Scientist: The target is UPF0102 protein AQZ59_00039 from Actinomycetaceae, with this sequence: MTNNELGAWGENLAATYLTHQGWTILARNWRTRGGEIDIVGFDPQRNAIVAVEVKTRRTHRAGTPAEAVTALKVNRIKGLLLQWLLDHRSFGTQIGVDVVTVDLAGDRHELTHLKGVEL

The starting minibinder has 80 residues: GVRELLEEALEELEKVRRKYGPSESDLRAAKDGVRAIVRQIGSDEEREEFLEKVIEELRDPKYAAKVLIMLAILYRTITQ

Predicted complex (target, then binder):
Amino acid sequence: MTNNELGAWGENLAATYLTHQGWTILARNWRTRGGEIDIVGFDPQRNAIVAVEVKTRRTHRAGTPAEAVTALKVNRIKGLLLQWLLDHRSFGTQIGVDVVTVDLAGDRHELTHLKGVEL
Amino acid sequence: GVRELLEEALEELEKVRRKYGPSESDLRAAKDGVRAIVRQIGSDEEREEFLEKVIEELRDPKYAAKVLIMLAILYRTITQ
């Protein structure tokens, strides 16, 4: 499985997981010239539109979910989410950035959802 | 250029506050939010596109106050 195939597979798992948690998936792989948001979703429990960064990692020693995303990356994702919100005129909700990690260990995987990443 | 568009966006935010009444604290946060996002963008072309979109939305009476509040919320979530 190539890195691109692995990334796409991990994003599918994340989207499926979020849908099972009651989210509405609003966009996937939303791209601008300045970057991409992996998933934009609506979380009804937070009443929030959330940009979700998905990281698929091959080693069980890849670090914690929080270590998967830097402060610079979080700030860039927030900027991209603002652009999405402007394009869709989607105002009046809360806003968030989440991380989903999919960690591979042999033929198994573990999905971790870190809500409200603050850096 | 980027400097002129940034100044224009900040002026539009002030106009929105005067006309629709978001707080001075919200205005400061929104201005800082625009500045922070512009610093993170990698090219002047992308900076100009972002600023033009912000200005467009701030000039739309239906969305102007909402855009200011959204910028303030985003900035505050960055700077916890």

What is the site like?

Colleague: It centres on a target helix bearing Asn75, Lys78, Gly79, Leu82, Gln83, Leu85 and Leu86. Loops add Arg33, Arg89 and Phe91, and a strand adds Ile95. All structures and binding effects here are predicted from modelled interfaces, not measured.

Scientist: What does I37R do in the binder's second helix?

Colleague: It is predicted to boost binding greatly. Ile37 rests against target Leu82, while Arg37 also reaches Gly79, perhaps using the space beside that glycine. Binder Tyr75 gains contact with Leu82, though Val67 loses target Leu86 and Thr77 loses its backbone hydrogen bond to Lys78. This becomes the running best, the base for each step until it is beaten.

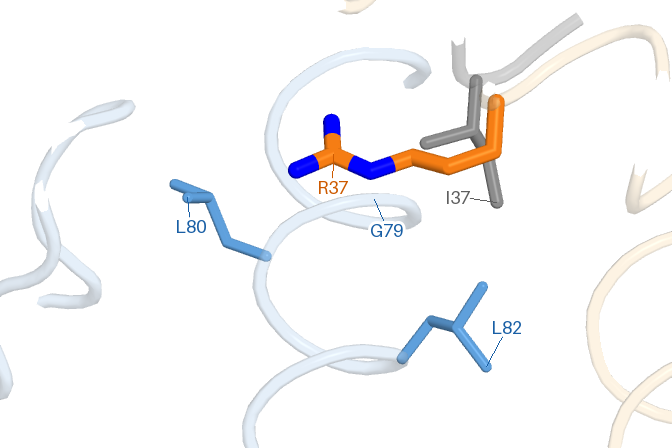
I37R near target Gly79, Leu80 and Leu82, with the old side chain gray, the new one orange and target residues blue. The close-ups each come from a single predicted structure, whose polar contacts are dashed; a bond that most other predictions lack is treated as absent in the text.

Scientist: And Q40S, F50D and V54K together?

Colleague: That variant scores far below the running best, with no reliable placement. Binder Gln40 normally hydrogen-bonds to the target's Asn75 backbone, Phe50 covers target Leu82 and Leu86, and Val54 grazes Leu86. Putting charge against those leucines is a plausible cause, though no substitution is isolated.

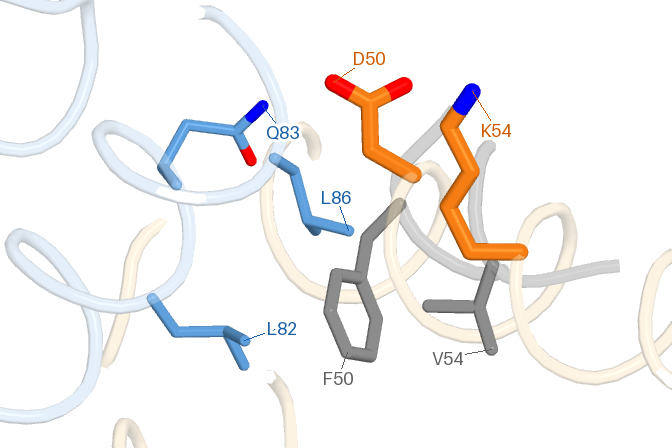
F50D and V54K, overlaid on the earlier pose, by target Leu82, Gln83 and Leu86.

Scientist: What about E46L, E49Q and M70S?

Colleague: Predicted binding is sharply reduced, and the complex is uncertain. Binder Glu46 lies against target Arg33, Glu49 forms a salt bridge with it, and Met70 touches target Leu82, Leu85, Leu86 and Phe91. Removing negative charge beside the arginine may contribute.

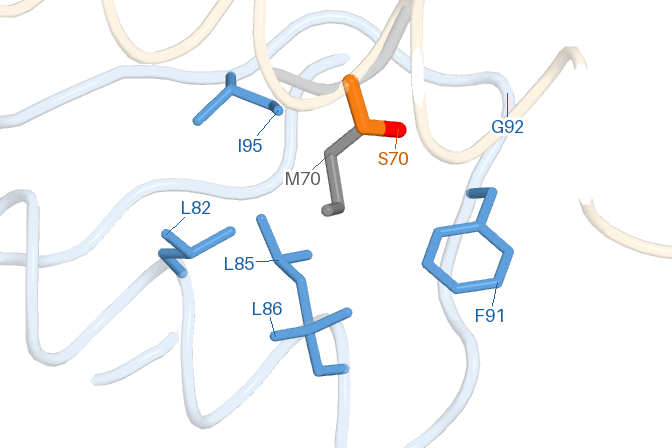
M70S, overlaid on the earlier pose, near target Leu82, Leu85, Leu86 and Phe91.

Scientist: How does E46P with K66R fare?

Colleague: It is far less likely to bind, by the model, which finds no convincing arrangement. Proline may disturb the binder's third helix beside target Arg33. The effect of replacing binder Lys66, which leans on target Phe91, cannot be separated.

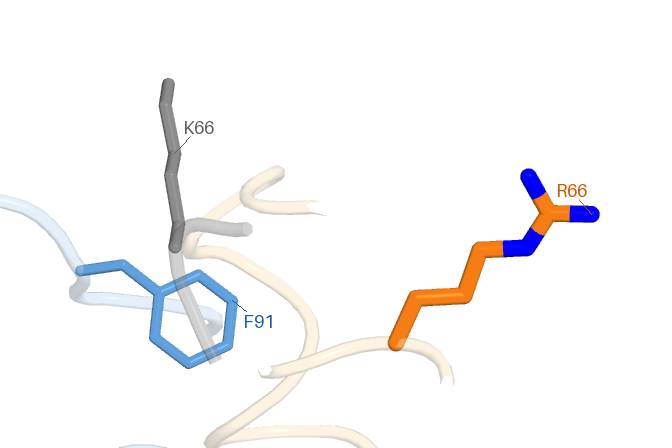
K66R, overlaid on the earlier pose, beside target Phe91.

Scientist: What happens with E57L and T77S?

Colleague: The pair is predicted to bind more tightly and joins the running best. Binder position 57 trades a salt bridge with target Arg89 for packing against Leu86 and Arg89. Binder Glu56 now bridges to that arginine, while Asp60 lets go. Unlike Thr77, which has no steady contact, Ser77 touches and hydrogen-bonds to target Lys78. Either substitution could explain the gain.

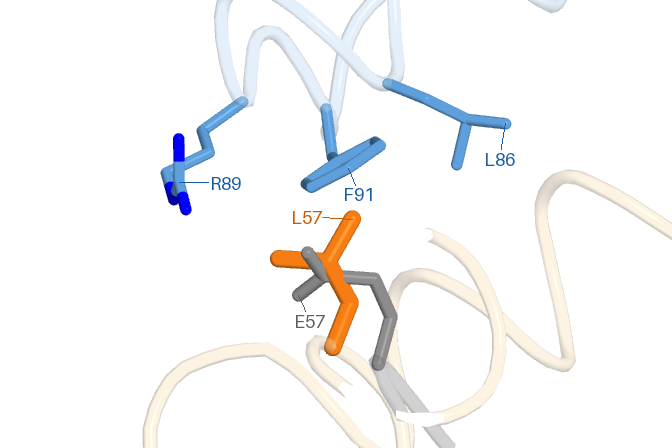
E57L beside target Leu86, Arg89 and Phe91.

Scientist: And L57K alone?

Colleague: It is predicted to diminish binding greatly, leaving no dependable pose. Lysine probably spoils the leucine's packing against target Leu86 while bringing positive charge close to Arg89.

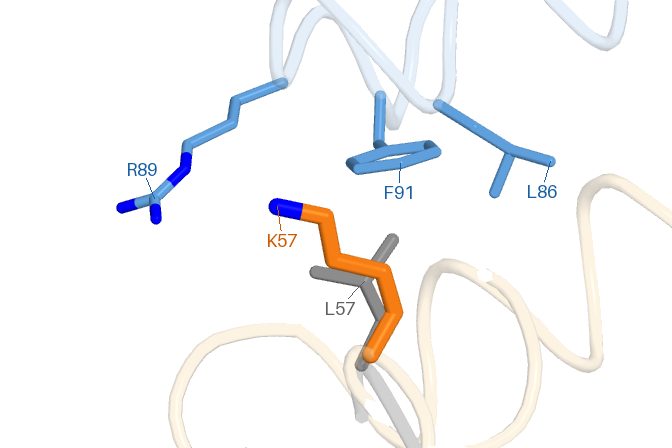
L57K beside target Leu86, Arg89 and Phe91.

Scientist: What of E49Y with L71Y?

Colleague: This step scores far below the running best, and its geometry is unresolved. Tyrosine cannot replace binder Glu49's salt bridge to target Arg33, and may be too bulky where binder Leu71 meets target Leu82.

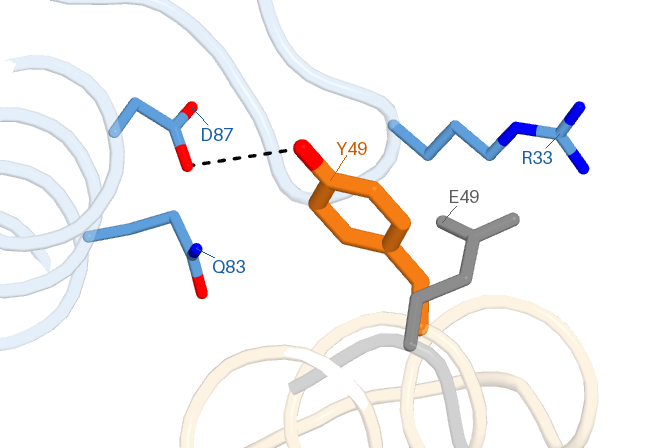
E49Y near target Arg33, Gln83 and Asp87.

Scientist: Suppose the third helix takes F50Q, E56D and L57Y.

Colleague: The binder is predicted to bind much more weakly, without a trustworthy pose. Glutamine may cover target Leu82 and Leu86 less well than phenylalanine, aspartate may fall short of Arg89, and tyrosine may fit poorly in binder Leu57's place.

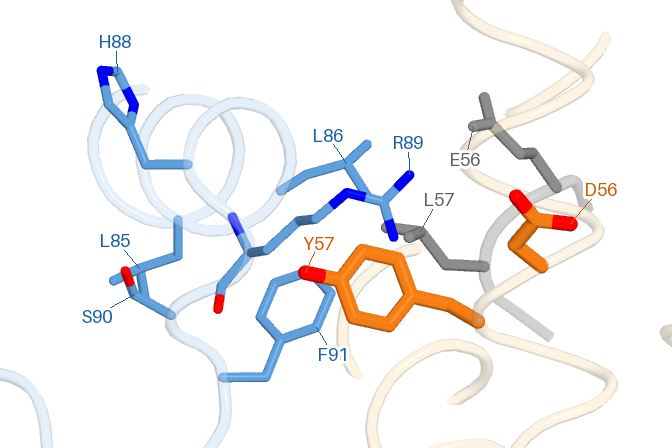
L57Y and E56D near target Leu86, Arg89 and Phe91.

Scientist: How about Q40M, E46R and E49D?

Colleague: Predicted binding is reduced. Binder Met40 and Arg46 still touch target Asn75 and Arg33, respectively, but the hydrogen bonds to the target backbone at Asn75 and Gly34 disappear. Binder Asp49 keeps the salt bridge, so the cost may lie in those lost bonds or in pairing arginines.

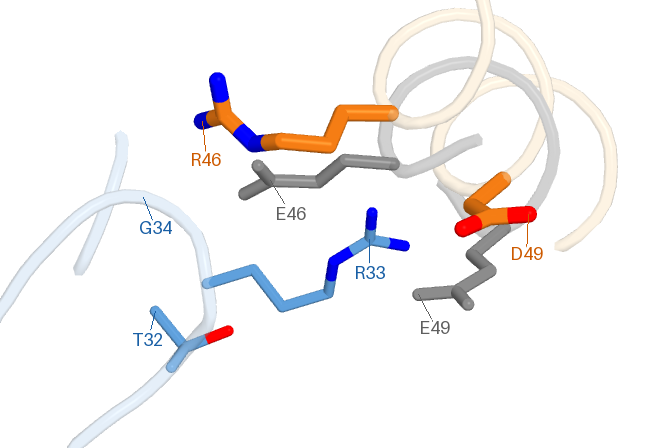
E46R and E49D by target Thr32, Arg33 and Gly34.

Scientist: And F50Y with K66D?

Colleague: By the model, that design is much less likely to bind, and it has no clear placement. A hydroxyl may be unwelcome against target Leu82 and Leu86, and aspartate lacks the long hydrocarbon stretch that binder Lys66 offers target Phe91.

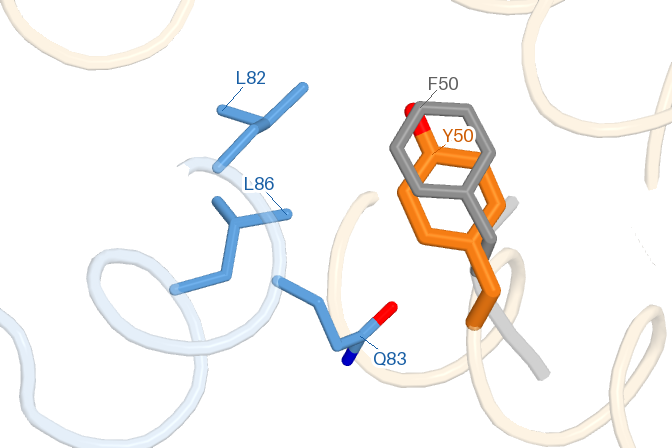
F50Y beside target Leu82, Gln83 and Leu86.

Scientist: What does M70A do in the fourth helix?

Colleague: Predicted binding is essentially unchanged, so the running best keeps methionine. Alanine retains target Phe91 but loses Leu82, Leu85 and Leu86, while binder Lys53 picks up Leu86. Methionine's bulk seems dispensable, despite its broad contact.

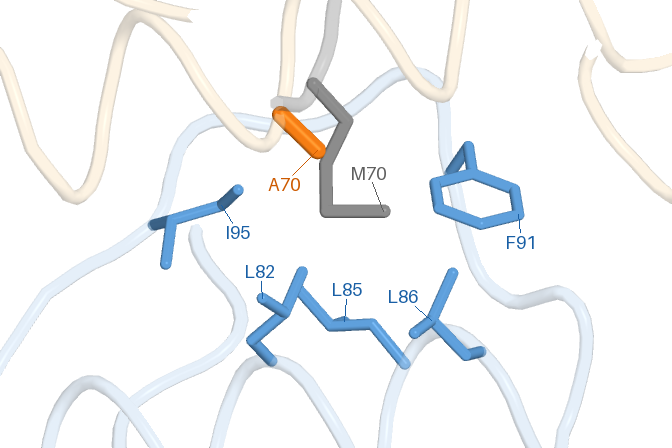
M70A near target Leu82, Leu85, Leu86 and Phe91.

Scientist: And Y63R with M70Y?

Colleague: They are predicted to diminish binding severely, and no credible complex emerges. Tyr63, in a binder loop, lies against target Arg89 and Phe91. Arginine there might repel Arg89, while a rigid ring at binder position 70 might crowd the target's leucines.

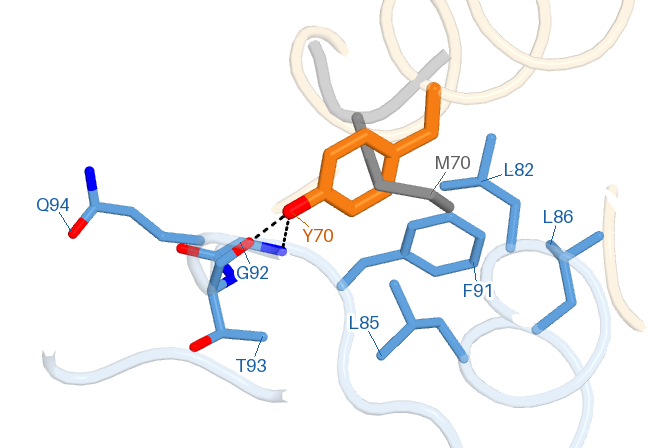
M70Y near target Leu82, Leu85, Leu86 and Phe91.

Scientist: What comes of R37F, E56D and Y63D?

Colleague: The variant scores below the running best. Binder Phe37 keeps contact with target Gly79 and Leu82. Binder Asp56 loses the salt bridge to target Arg89, while Asp63 forms one in place of tyrosine's packing and still touches Phe91. Binder Glu45 also bridges to target Arg33, so the contacts give no clear explanation.

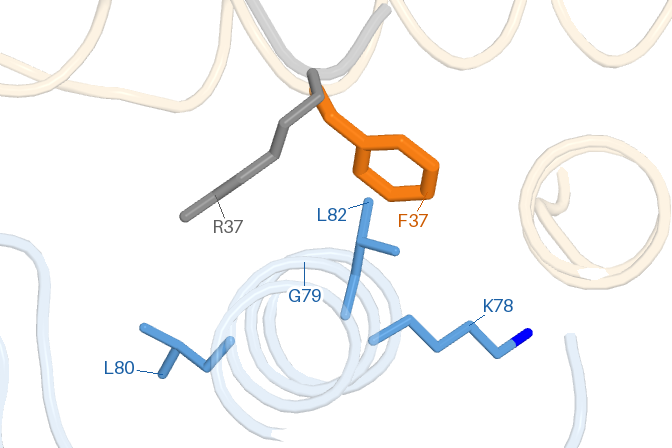
R37F by target Lys78, Gly79, Leu80 and Leu82.

Scientist: What about Y63S, M70R and S77P?

Colleague: Predicted binding is greatly reduced, with the pose left in doubt. Serine removes a ring beside target Phe91, arginine brings charge to the hydrophobic patch, and proline may distort the binder helix facing target Lys78. Any of these could matter.

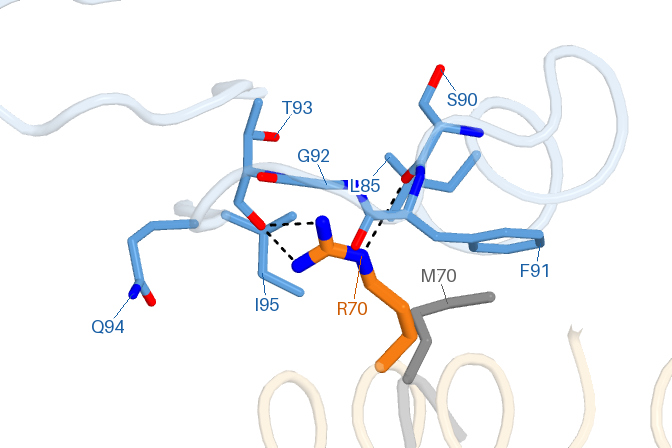
M70R near target Leu85, Phe91 and Ile95.

Scientist: How do R37H, L74F and T79N fare?

Colleague: The design is predicted to bind far more tightly and becomes the running best. Binder His37 keeps target Gly79 and Leu82, adding packing and a hydrogen bond with Gln83. Binder position 74 shifts from target Leu82 and Ile95 to Lys78, Gly79 and Leu82. Both rings may suit the open surface around the glycine, though neither is isolated. Binder position 79 makes no steady contact before or after, and Glu46 gains a salt bridge to target Arg33.

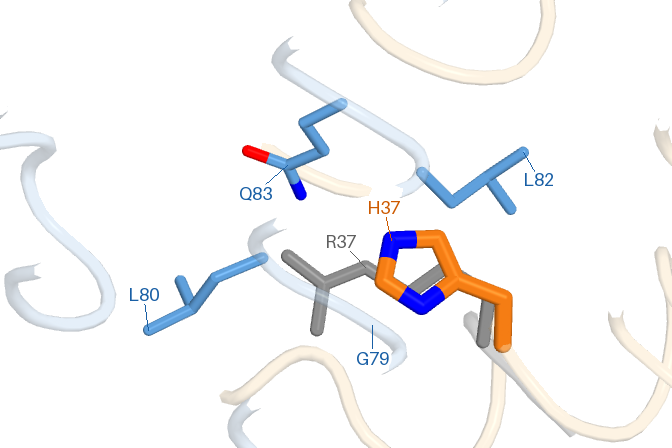
R37H by target Gly79, Leu80, Leu82 and Gln83.

Scientist: And L57F, K66G and I78S?

Colleague: That combination is predicted to bind more weakly. Binder Phe57 adds target Phe91 to the leucine's contacts, but Gly66 only brushes Phe91 and Gly92. Binder Ser78 scarcely reaches target Lys78, whereas Ile78 sits against it and Asn75. The lost packing probably outweighs the gain.

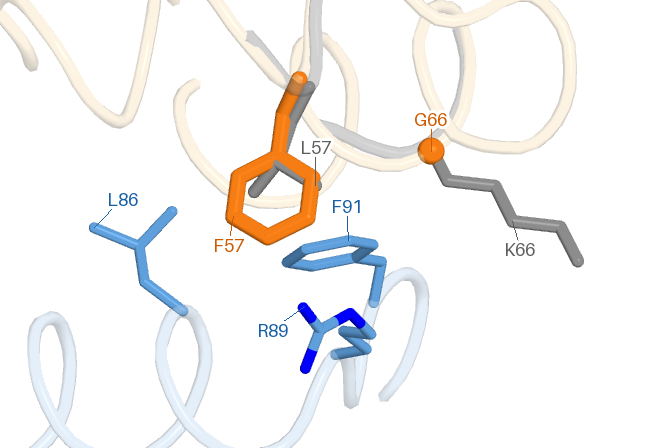
L57F and K66G near target Leu86, Arg89 and Phe91.

Scientist: Which design is best overall?

Colleague: The one carrying I37H, E57L, L74F, T77S and T79N relative to the start. Its predicted binding is greatly improved, and its interface is confidently modelled: GVRELLEEALEELEKVRRKYGPSESDLRAAKDGVRAHVRQIGSDEEREEFLEKVIELLRDPKYAAKVLIMLAIFYRSINQ

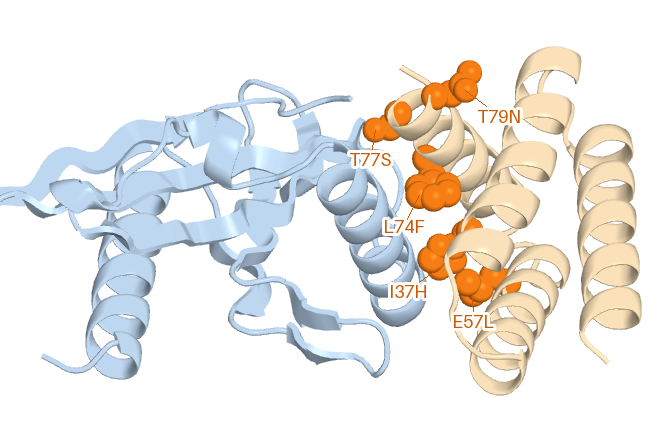
The final complex, with the target pale blue, the binder pale orange and side chains that differ from the start as orange spheres.

Scientist: So what does this target want from a binder?

Colleague: The predictions favor hydrophobic cover for target Leu82 and Leu86, from binder Phe50, Leu57 and Leu71, and packing on target Phe91, from binder Tyr63 and Lys66. Around target Gly79 they favor the binder's His37 and Phe74 rings, with histidine hydrogen-bonding to Gln83. Binder Gln40 and Ser77 supply hydrogen bonds at target Asn75 and Lys78, with Ile78 packed alongside, and glutamates at binder positions 46, 49 and 56 meet target Arg33 and Arg89. Binder position 70 accepts methionine or alanine.

The clearest thing to avoid is lysine at binder position 57. Less certainly, because those substitutions come in groups, the predictions disfavor polar groups at 50, tyrosine or arginine at 70, tiny side chains at 66 and 78, and proline in the contacting helices.